# Designing a minibinder against a HIT family protein

The target is a HIT family protein from Mollicutes, or possibly one domain of it: MDCIFCKIINNEIPSYKVYENDSVYSFLDIQPASEGHCVVIPKKHFKNFSECDDKYLQEIAIAKKQIVKILKDKLDPKGFNYLSNQEAIAGQSVFHYHEHIIPKYKENEGFNLSANRVEMKDVQSVYESLK

The starting binder is a helical miniprotein of 63 residues: QSAIARNAKSFAKLMKDYSLAEAKEIVREFGYSEEPDKEFIKELVKIYKKQGRSLGSKKKLKQ

Here is the predicted structure of the unmutated complex.
Amino acid sequence: MDCIFCKIINNEIPSYKVYENDSVYSFLDIQPASEGHCVVIPKKHFKNFSECDDKYLQEIAIAKKQIVKILKDKLDPKGFNYLSNQEAIAGQSVFHYHEHIIPKYKENEGFNLSANRVEMKDVQSVYESLK
Amino acid sequence: QSAIARNAKSFAKLMKDYSLAEAKEIVREFGYSEEPDKEFIKELVKIYKKQGRSLGSKKKLKQ
């Protein structure tokens, strides 16, 4: 199957649209982690965040602020998480760059953050490696 | 009725022109994780069968 998000942009597959402009399309996730969980995508196909043109990254960031305003006004969430998965190992299943906006209404409900820490180098050693 | 089952019902309406196989392929691409919720899929299948809808064609997704 070709890119499903491209088909949504082109009205070939229906969606619950939240926001649209010349560069950006956003729609509700049909398997939401929380009420109002939506997806924000560029109208041009880029595989992931790293491959997305700067122009579209800028338009995505701006559109996210507008979408958050809509969600605050209509659903009154108490906070938000923003998530973009890059590569299958990090949970990317659709290889069209997308940002999740996940409203948070209450602690320990909806989308919860956690980490399974493993043995790792100390922070200073990592810093030196990045030079 | 759980929120997941209600969402499956709403999705079945959204997919009115799509077979079950097509709808299942579309929903697989949603969510922040790699698999559709098993309850969602179970409910979607139940709805399609109860409504006598097309189960197997993927023609619309392969164009």

The site combines greasy side chains with loops that offer hydrogen bonds. The binder's first helix lies along the target's Pro14, Ser15 and Tyr16. Its second helix reaches the target's Ile4 and Ile13, and all three helices meet the target loop running from Asp29 to Pro32. Every structure and outcome here is computed, with nothing measured at the bench.

1. With leucine in place of Phe40, predicted affinity for the target drops sharply. The phenylalanine, on the binder's third helix, rests against the target's Ile30, and the variant has no reliable bound arrangement. Leucine is also hydrophobic, so the size or flat face of the ring probably matters.

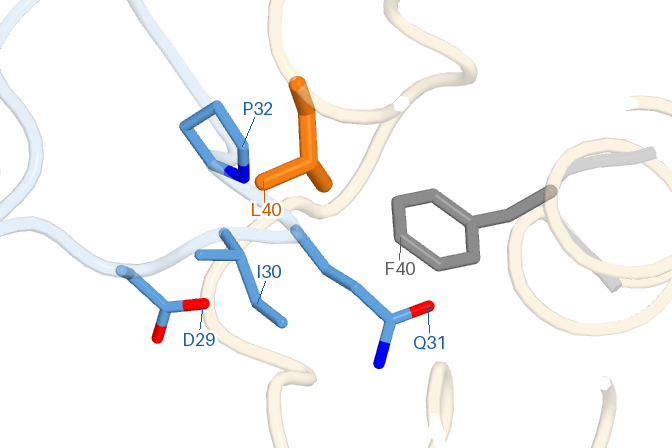
Leucine (orange) in place of Phe40 (gray), laid onto the earlier pose, with target residues Asp29 to Pro32 in blue. The close-ups each come from a single predicted structure, whose polar contacts are dashed; the description keeps to bonds found in a majority of the models.

2. For the variant with arginine in place of Asn7 and isoleucine in place of Tyr18, the computed strength of binding shrinks. Asn7, on the first helix, only grazes the target's Ile30 and Pro32. Tyr18, in the following loop, leans on the target's Pro14 and hydrogen-bonds to its Glu12 backbone. Isoleucine's side chain cannot make that bond, but the variant's placement is uncertain and either replacement could be responsible.

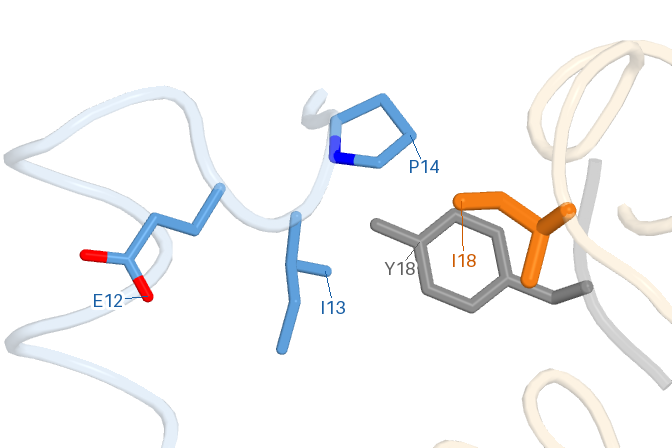
Isoleucine in place of Tyr18, with the target's Glu12, Ile13 and Pro14.

3. Think of glutamine in place of Met15, plus methionine in place of Gly31, as a large downgrade to predicted binding. Met15, on the first helix, touches the target's Pro14, while the backbone of loop residue Gly31 bonds to the target's Asp29. No dependable complex emerges. Making a greasy contact polar could hurt, as could crowding the loop.

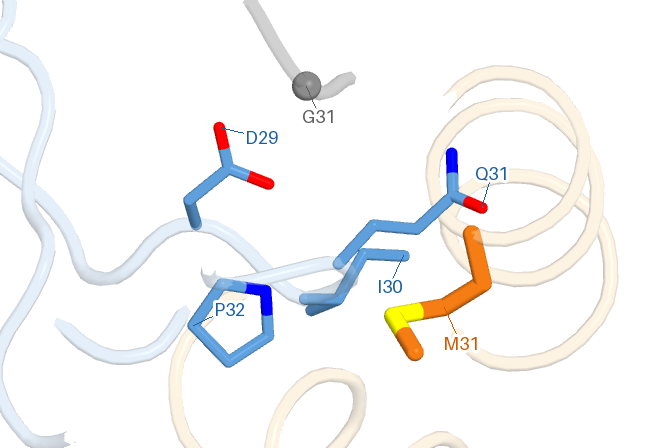
Methionine in place of Gly31, overlaid on the earlier pose, with target residues Asp29 to Pro32.

4. Given glycine in place of Phe40, the binder is expected to bind far less readily. No side chain remains to cover the target's Ile30, and the binder finds no clear position. Glycine may also loosen the helix, though the leucine result points to the missing ring as a shared cause.

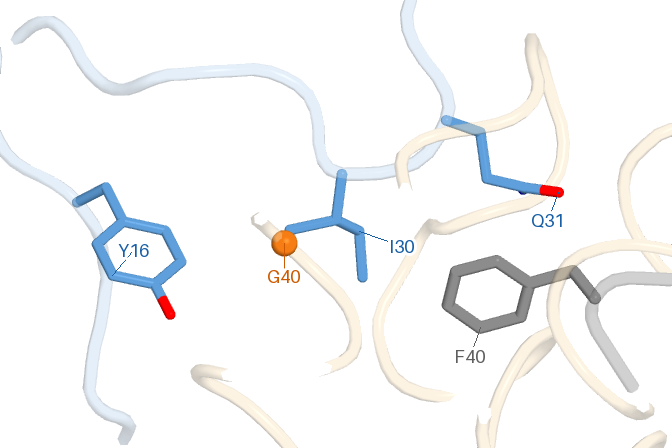
Glycine in place of Phe40, laid onto the earlier pose, with the target's Tyr16, Ile30 and Gln31.

5. Here is the call for proline in place of Lys13: modelled binding is down. The lysine has no lasting contact with the target, yet the variant cannot be placed with confidence. Proline lacks the backbone hydrogen a helix relies on, so it plausibly distorts the first helix right beside the binder's Leu14 and Met15.

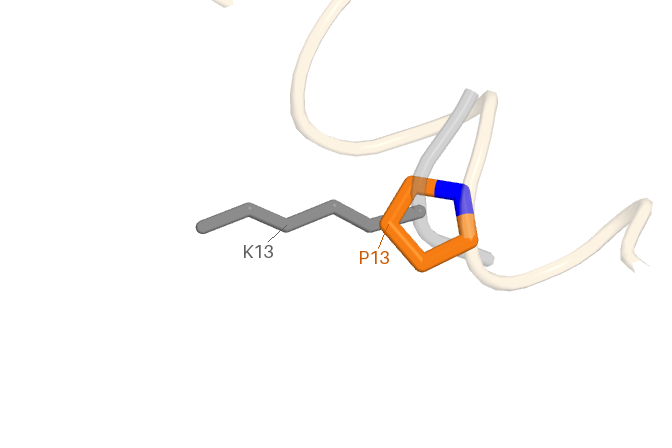
Proline in place of Lys13, with no target residue near enough to draw.

6. Against the target, the form with tryptophan in place of Tyr18 is predicted to perform better than the running best. It gives up the hydrogen bond to the target's Glu12 but covers the target's Ile13 as well as Pro14, suggesting that a broad ring suits this nonpolar patch. Elsewhere, the binder's Phe30 gains the target's Phe5 and Ile8, and its Asn7 meets Pro32, while its Val27 and Glu29 lose their holds on the target's Gln31 and Val94. This variant becomes the running best.

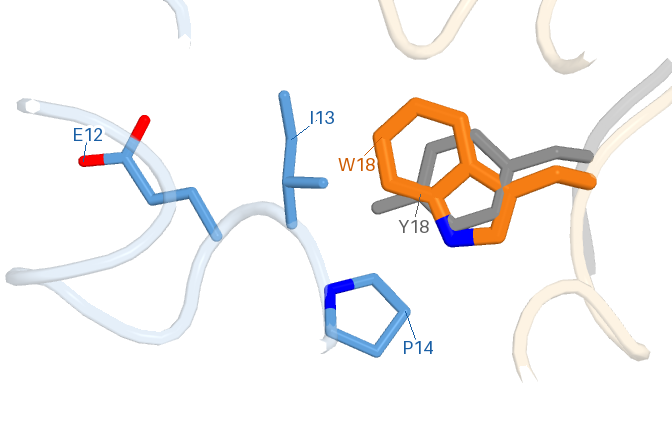
Tryptophan in place of Tyr18, beside the target's Glu12, Ile13 and Pro14.

7. With threonine in place of Val45 and glutamate in place of Gln51, computed affinity goes up. Neither third-helix position holds a steady target contact, before or after. The binder's Phe30 gains a backbone hydrogen bond to the target's Ser93 as its neighbor Gly31 loses one, and Phe30 leaves the target's Ile8. The binder's Tyr32 trades the target's His37 for Asp29 and Gln31. The effect looks indirect and cannot be assigned to either replacement alone. Both are carried forward.

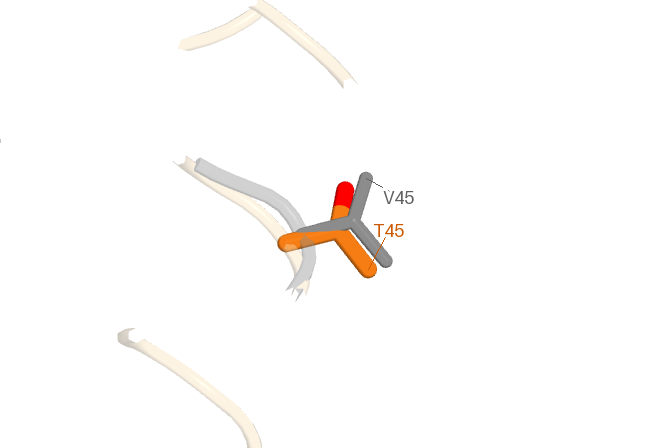
Threonine in place of Val45, with no target residue within drawing range.

8. For the variant with glycine in place of Phe40 and valine in place of Leu61, predicted binding strength shrinks greatly. In the running best, Phe40 lies against the target's Gln31, while Leu61, in the binder's tail, has no stable partner. The variant's fit is unresolved. Glycine at position 40 is very costly alone in variant 4, making it the likelier cause.

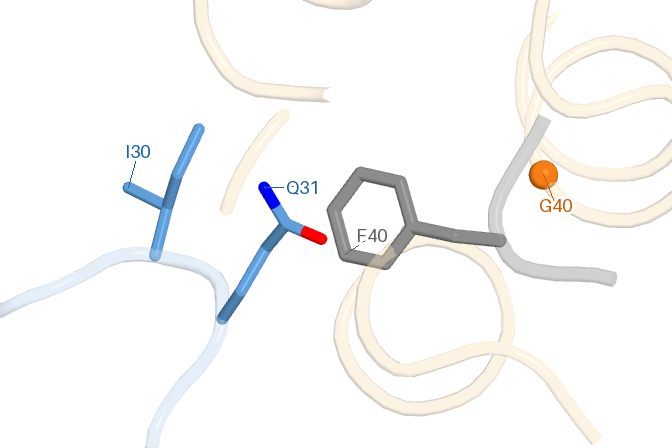
Glycine in place of Phe40, with the target's Ile30 and Gln31.

9. Think of phenylalanine in place of Val27 as a major downgrade to modelled binding. The valine, on the second helix, just brushes the target's Ile30 and Gln31. The ring yields no convincing complex, perhaps because there is too little room for it beside that loop.

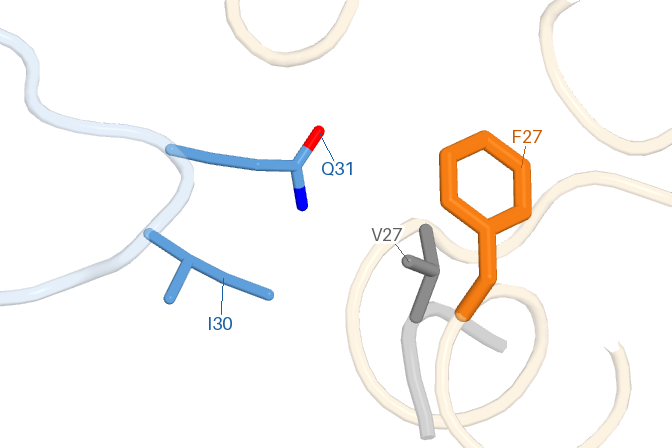
Phenylalanine in place of Val27, near the target's Ile30 and Gln31.

10. Carrying methionine in place of Leu14, the binder is predicted to bind much less readily. From the first helix, both side chains reach the target's Pro14, Ser15 and Tyr16, but with methionine the binder shifts. Its Asn7 leaves the target's Pro32, its Trp18 leaves Pro14 and its Phe30 loses the bond to Ser93, although its Asp37 gains a backbone bond to the target's Gln31. Leucine's branched shape may set how the whole binder sits.

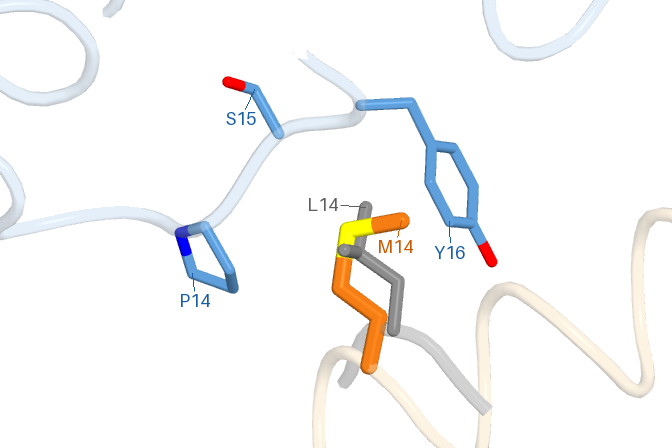
Methionine in place of Leu14, with the target's Pro14, Ser15 and Tyr16.

11. The call for tyrosine in place of Leu14 is that expected binding is far down. Leucine's seat on the target's Pro14 to Tyr16 gives way to an uncertain arrangement. A long ring with a polar tip is probably a poor match for the space.

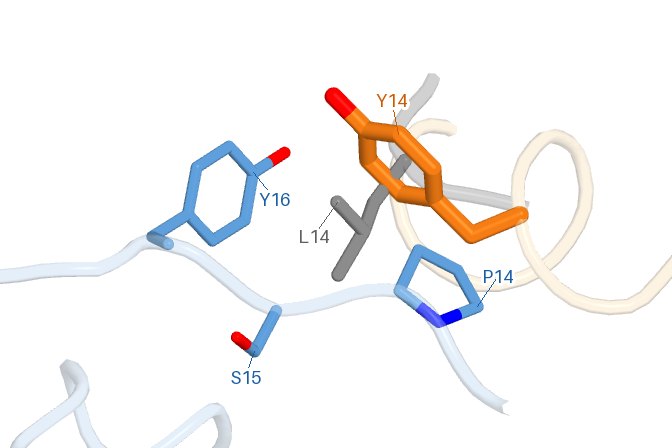
Tyrosine in place of Leu14, with the target's Pro14, Ser15 and Tyr16.

12. The form with valine in place of Glu25 performs worse than the running best in the prediction. Neither side chain at this second-helix position steadily touches the target, yet several changes from variant 7 reverse. The bond to the target's Ser93 passes from the binder's Phe30 back to Gly31, Phe30 regains the target's Ile8, and the binder's Tyr32 trades the target's Gln31 for His37. Valine is less at home in a helix than glutamate, which might nudge these residues.

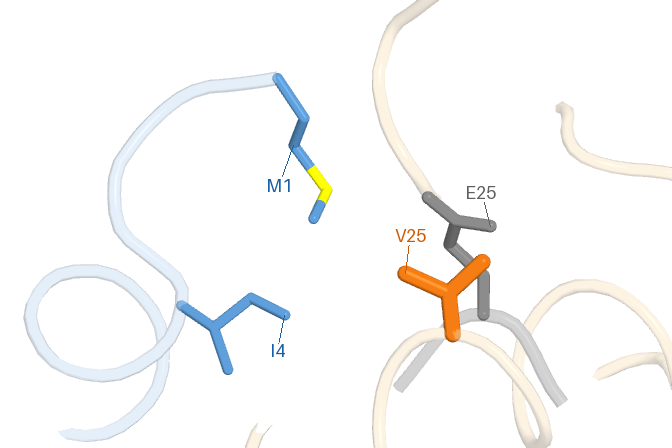
Valine in place of Glu25, with the target's Met1 and Ile4.

13. With arginine in place of Pro36, modelled affinity goes up. The proline, on the third helix, skims the target's Gln31, and arginine only skims Gln31 and Pro32. Farther off, the binder's Phe30 recovers the target's Ile8 and its Gly31 recovers the bond to Ser93, this time with nothing lost. Removing proline's backbone constraint may let the binder settle more closely. Arginine joins the running best.

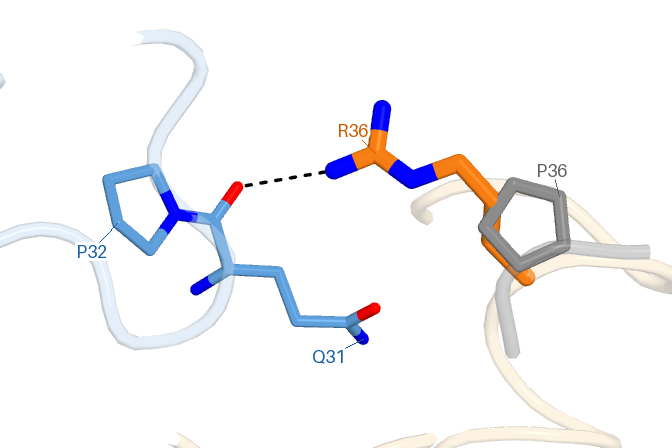
Arginine in place of Pro36, near the target's Gln31 and Pro32.

14. For the variant with leucine in place of Gly31, the expected strength of binding shrinks. Glycine's backbone hydrogen bond to the target's Ser93 dwindles to a glancing touch. Glycine can adopt backbone angles that other residues resist, and this binder loop may need them to make the bond.

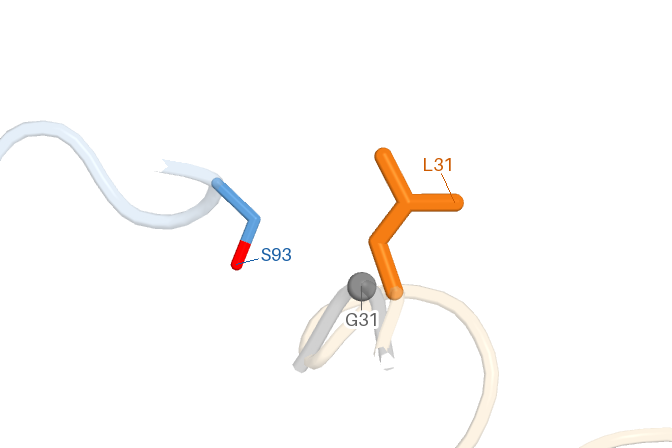
Leucine in place of Gly31, with the target's Ser93.

15. Think of phenylalanine in place of Leu14 as a steep downgrade to computed binding. Where leucine nestles against the target's Pro14 to Tyr16, the ring gives no trustworthy fit. Tyrosine's hydroxyl is therefore unlikely to be the whole problem in variant 11. Together with methionine, the two rings suggest a strict preference for leucine's shape.

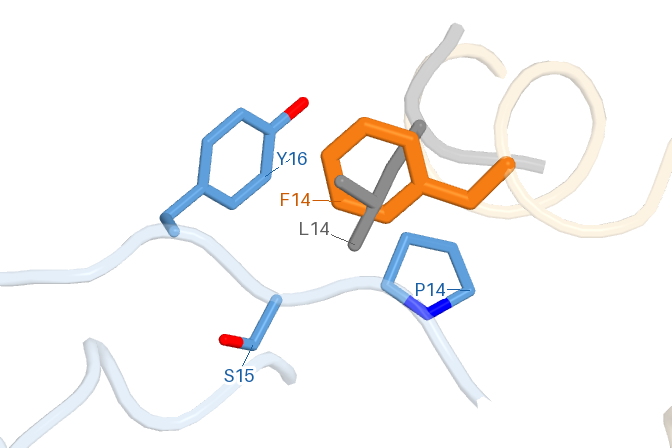
Phenylalanine in place of Leu14, with the target's Pro14, Ser15 and Tyr16.

16. Given glutamate in place of Trp18, the binder is predicted to bind less readily. Tryptophan spans the target's Ile13 and Pro14, whereas glutamate keeps no consistent contact. A charged group has little to offer those nonpolar side chains, and the target's nearby Glu12 may repel it.

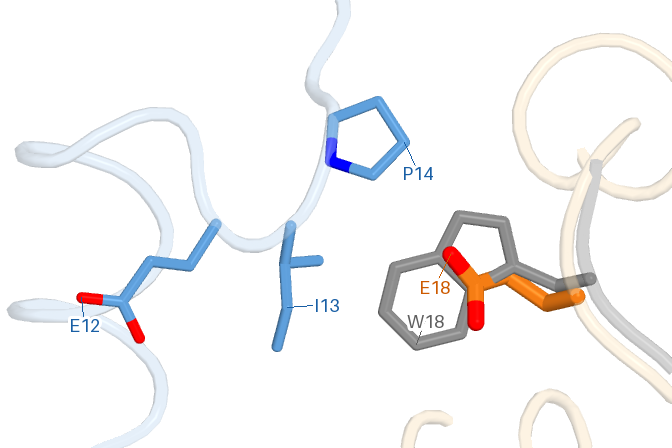
Glutamate in place of Trp18, with the target's Glu12, Ile13 and Pro14.

17. Against the target, the form with leucine in place of Phe30 is computed to perform on a par with the running best. At this second-helix position, leucine keeps the target's Ile4 and Ile30 and the backbone bond to Ser93, but loses Phe5 and Ile8. The binder's Phe40 picks up the target's Ile30, which may compensate. The running best keeps phenylalanine.

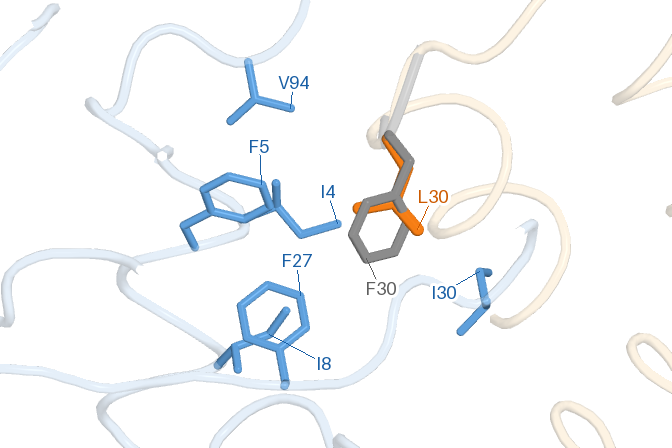
Leucine in place of Phe30, among the target's Ile4, Phe5, Ile8, Phe27, Ile30 and Val94.

The best design overall is variant 13, which carries Trp18, Arg36, Thr45 and Glu51. Its interface is confidently modelled, and it is predicted to bind far better than the start.

Its sequence is: QSAIARNAKSFAKLMKDWSLAEAKEIVREFGYSEERDKEFIKELTKIYKKEGRSLGSKKKLKQ

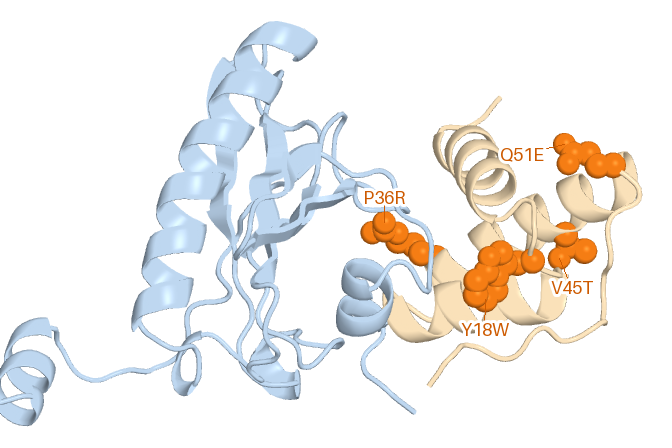
The whole final complex, with the target pale blue, the binder pale orange and the side chains that differ from the start as orange spheres.

So what does this target want? Along its stretch from Ile13 to Tyr16, the predictions favor leucine at binder position 14 and a broad aromatic ring at 18, where tryptophan does best of those tried. At the target's Ile30 and Gln31, they favor phenylalanine at binder position 40 over leucine or glycine. The greasy patch formed by the target's Ile4, Phe5, Ile8 and Ile30 is more forgiving, accepting phenylalanine or leucine at binder position 30. Glycine is favored next door at 31, where its backbone bonds to the target's Ser93.

Around that core, the predictions favor arginine over proline at binder position 36, and Thr45 and Glu51 as a pair. They argue against methionine or aromatic rings at 14, glutamate at 18, and added bulk at 27 or 31. They also disfavor proline at 13 and valine at 25, which suggests keeping helix-friendly residues in the first two helices even where the side chain has no steady hold on the target.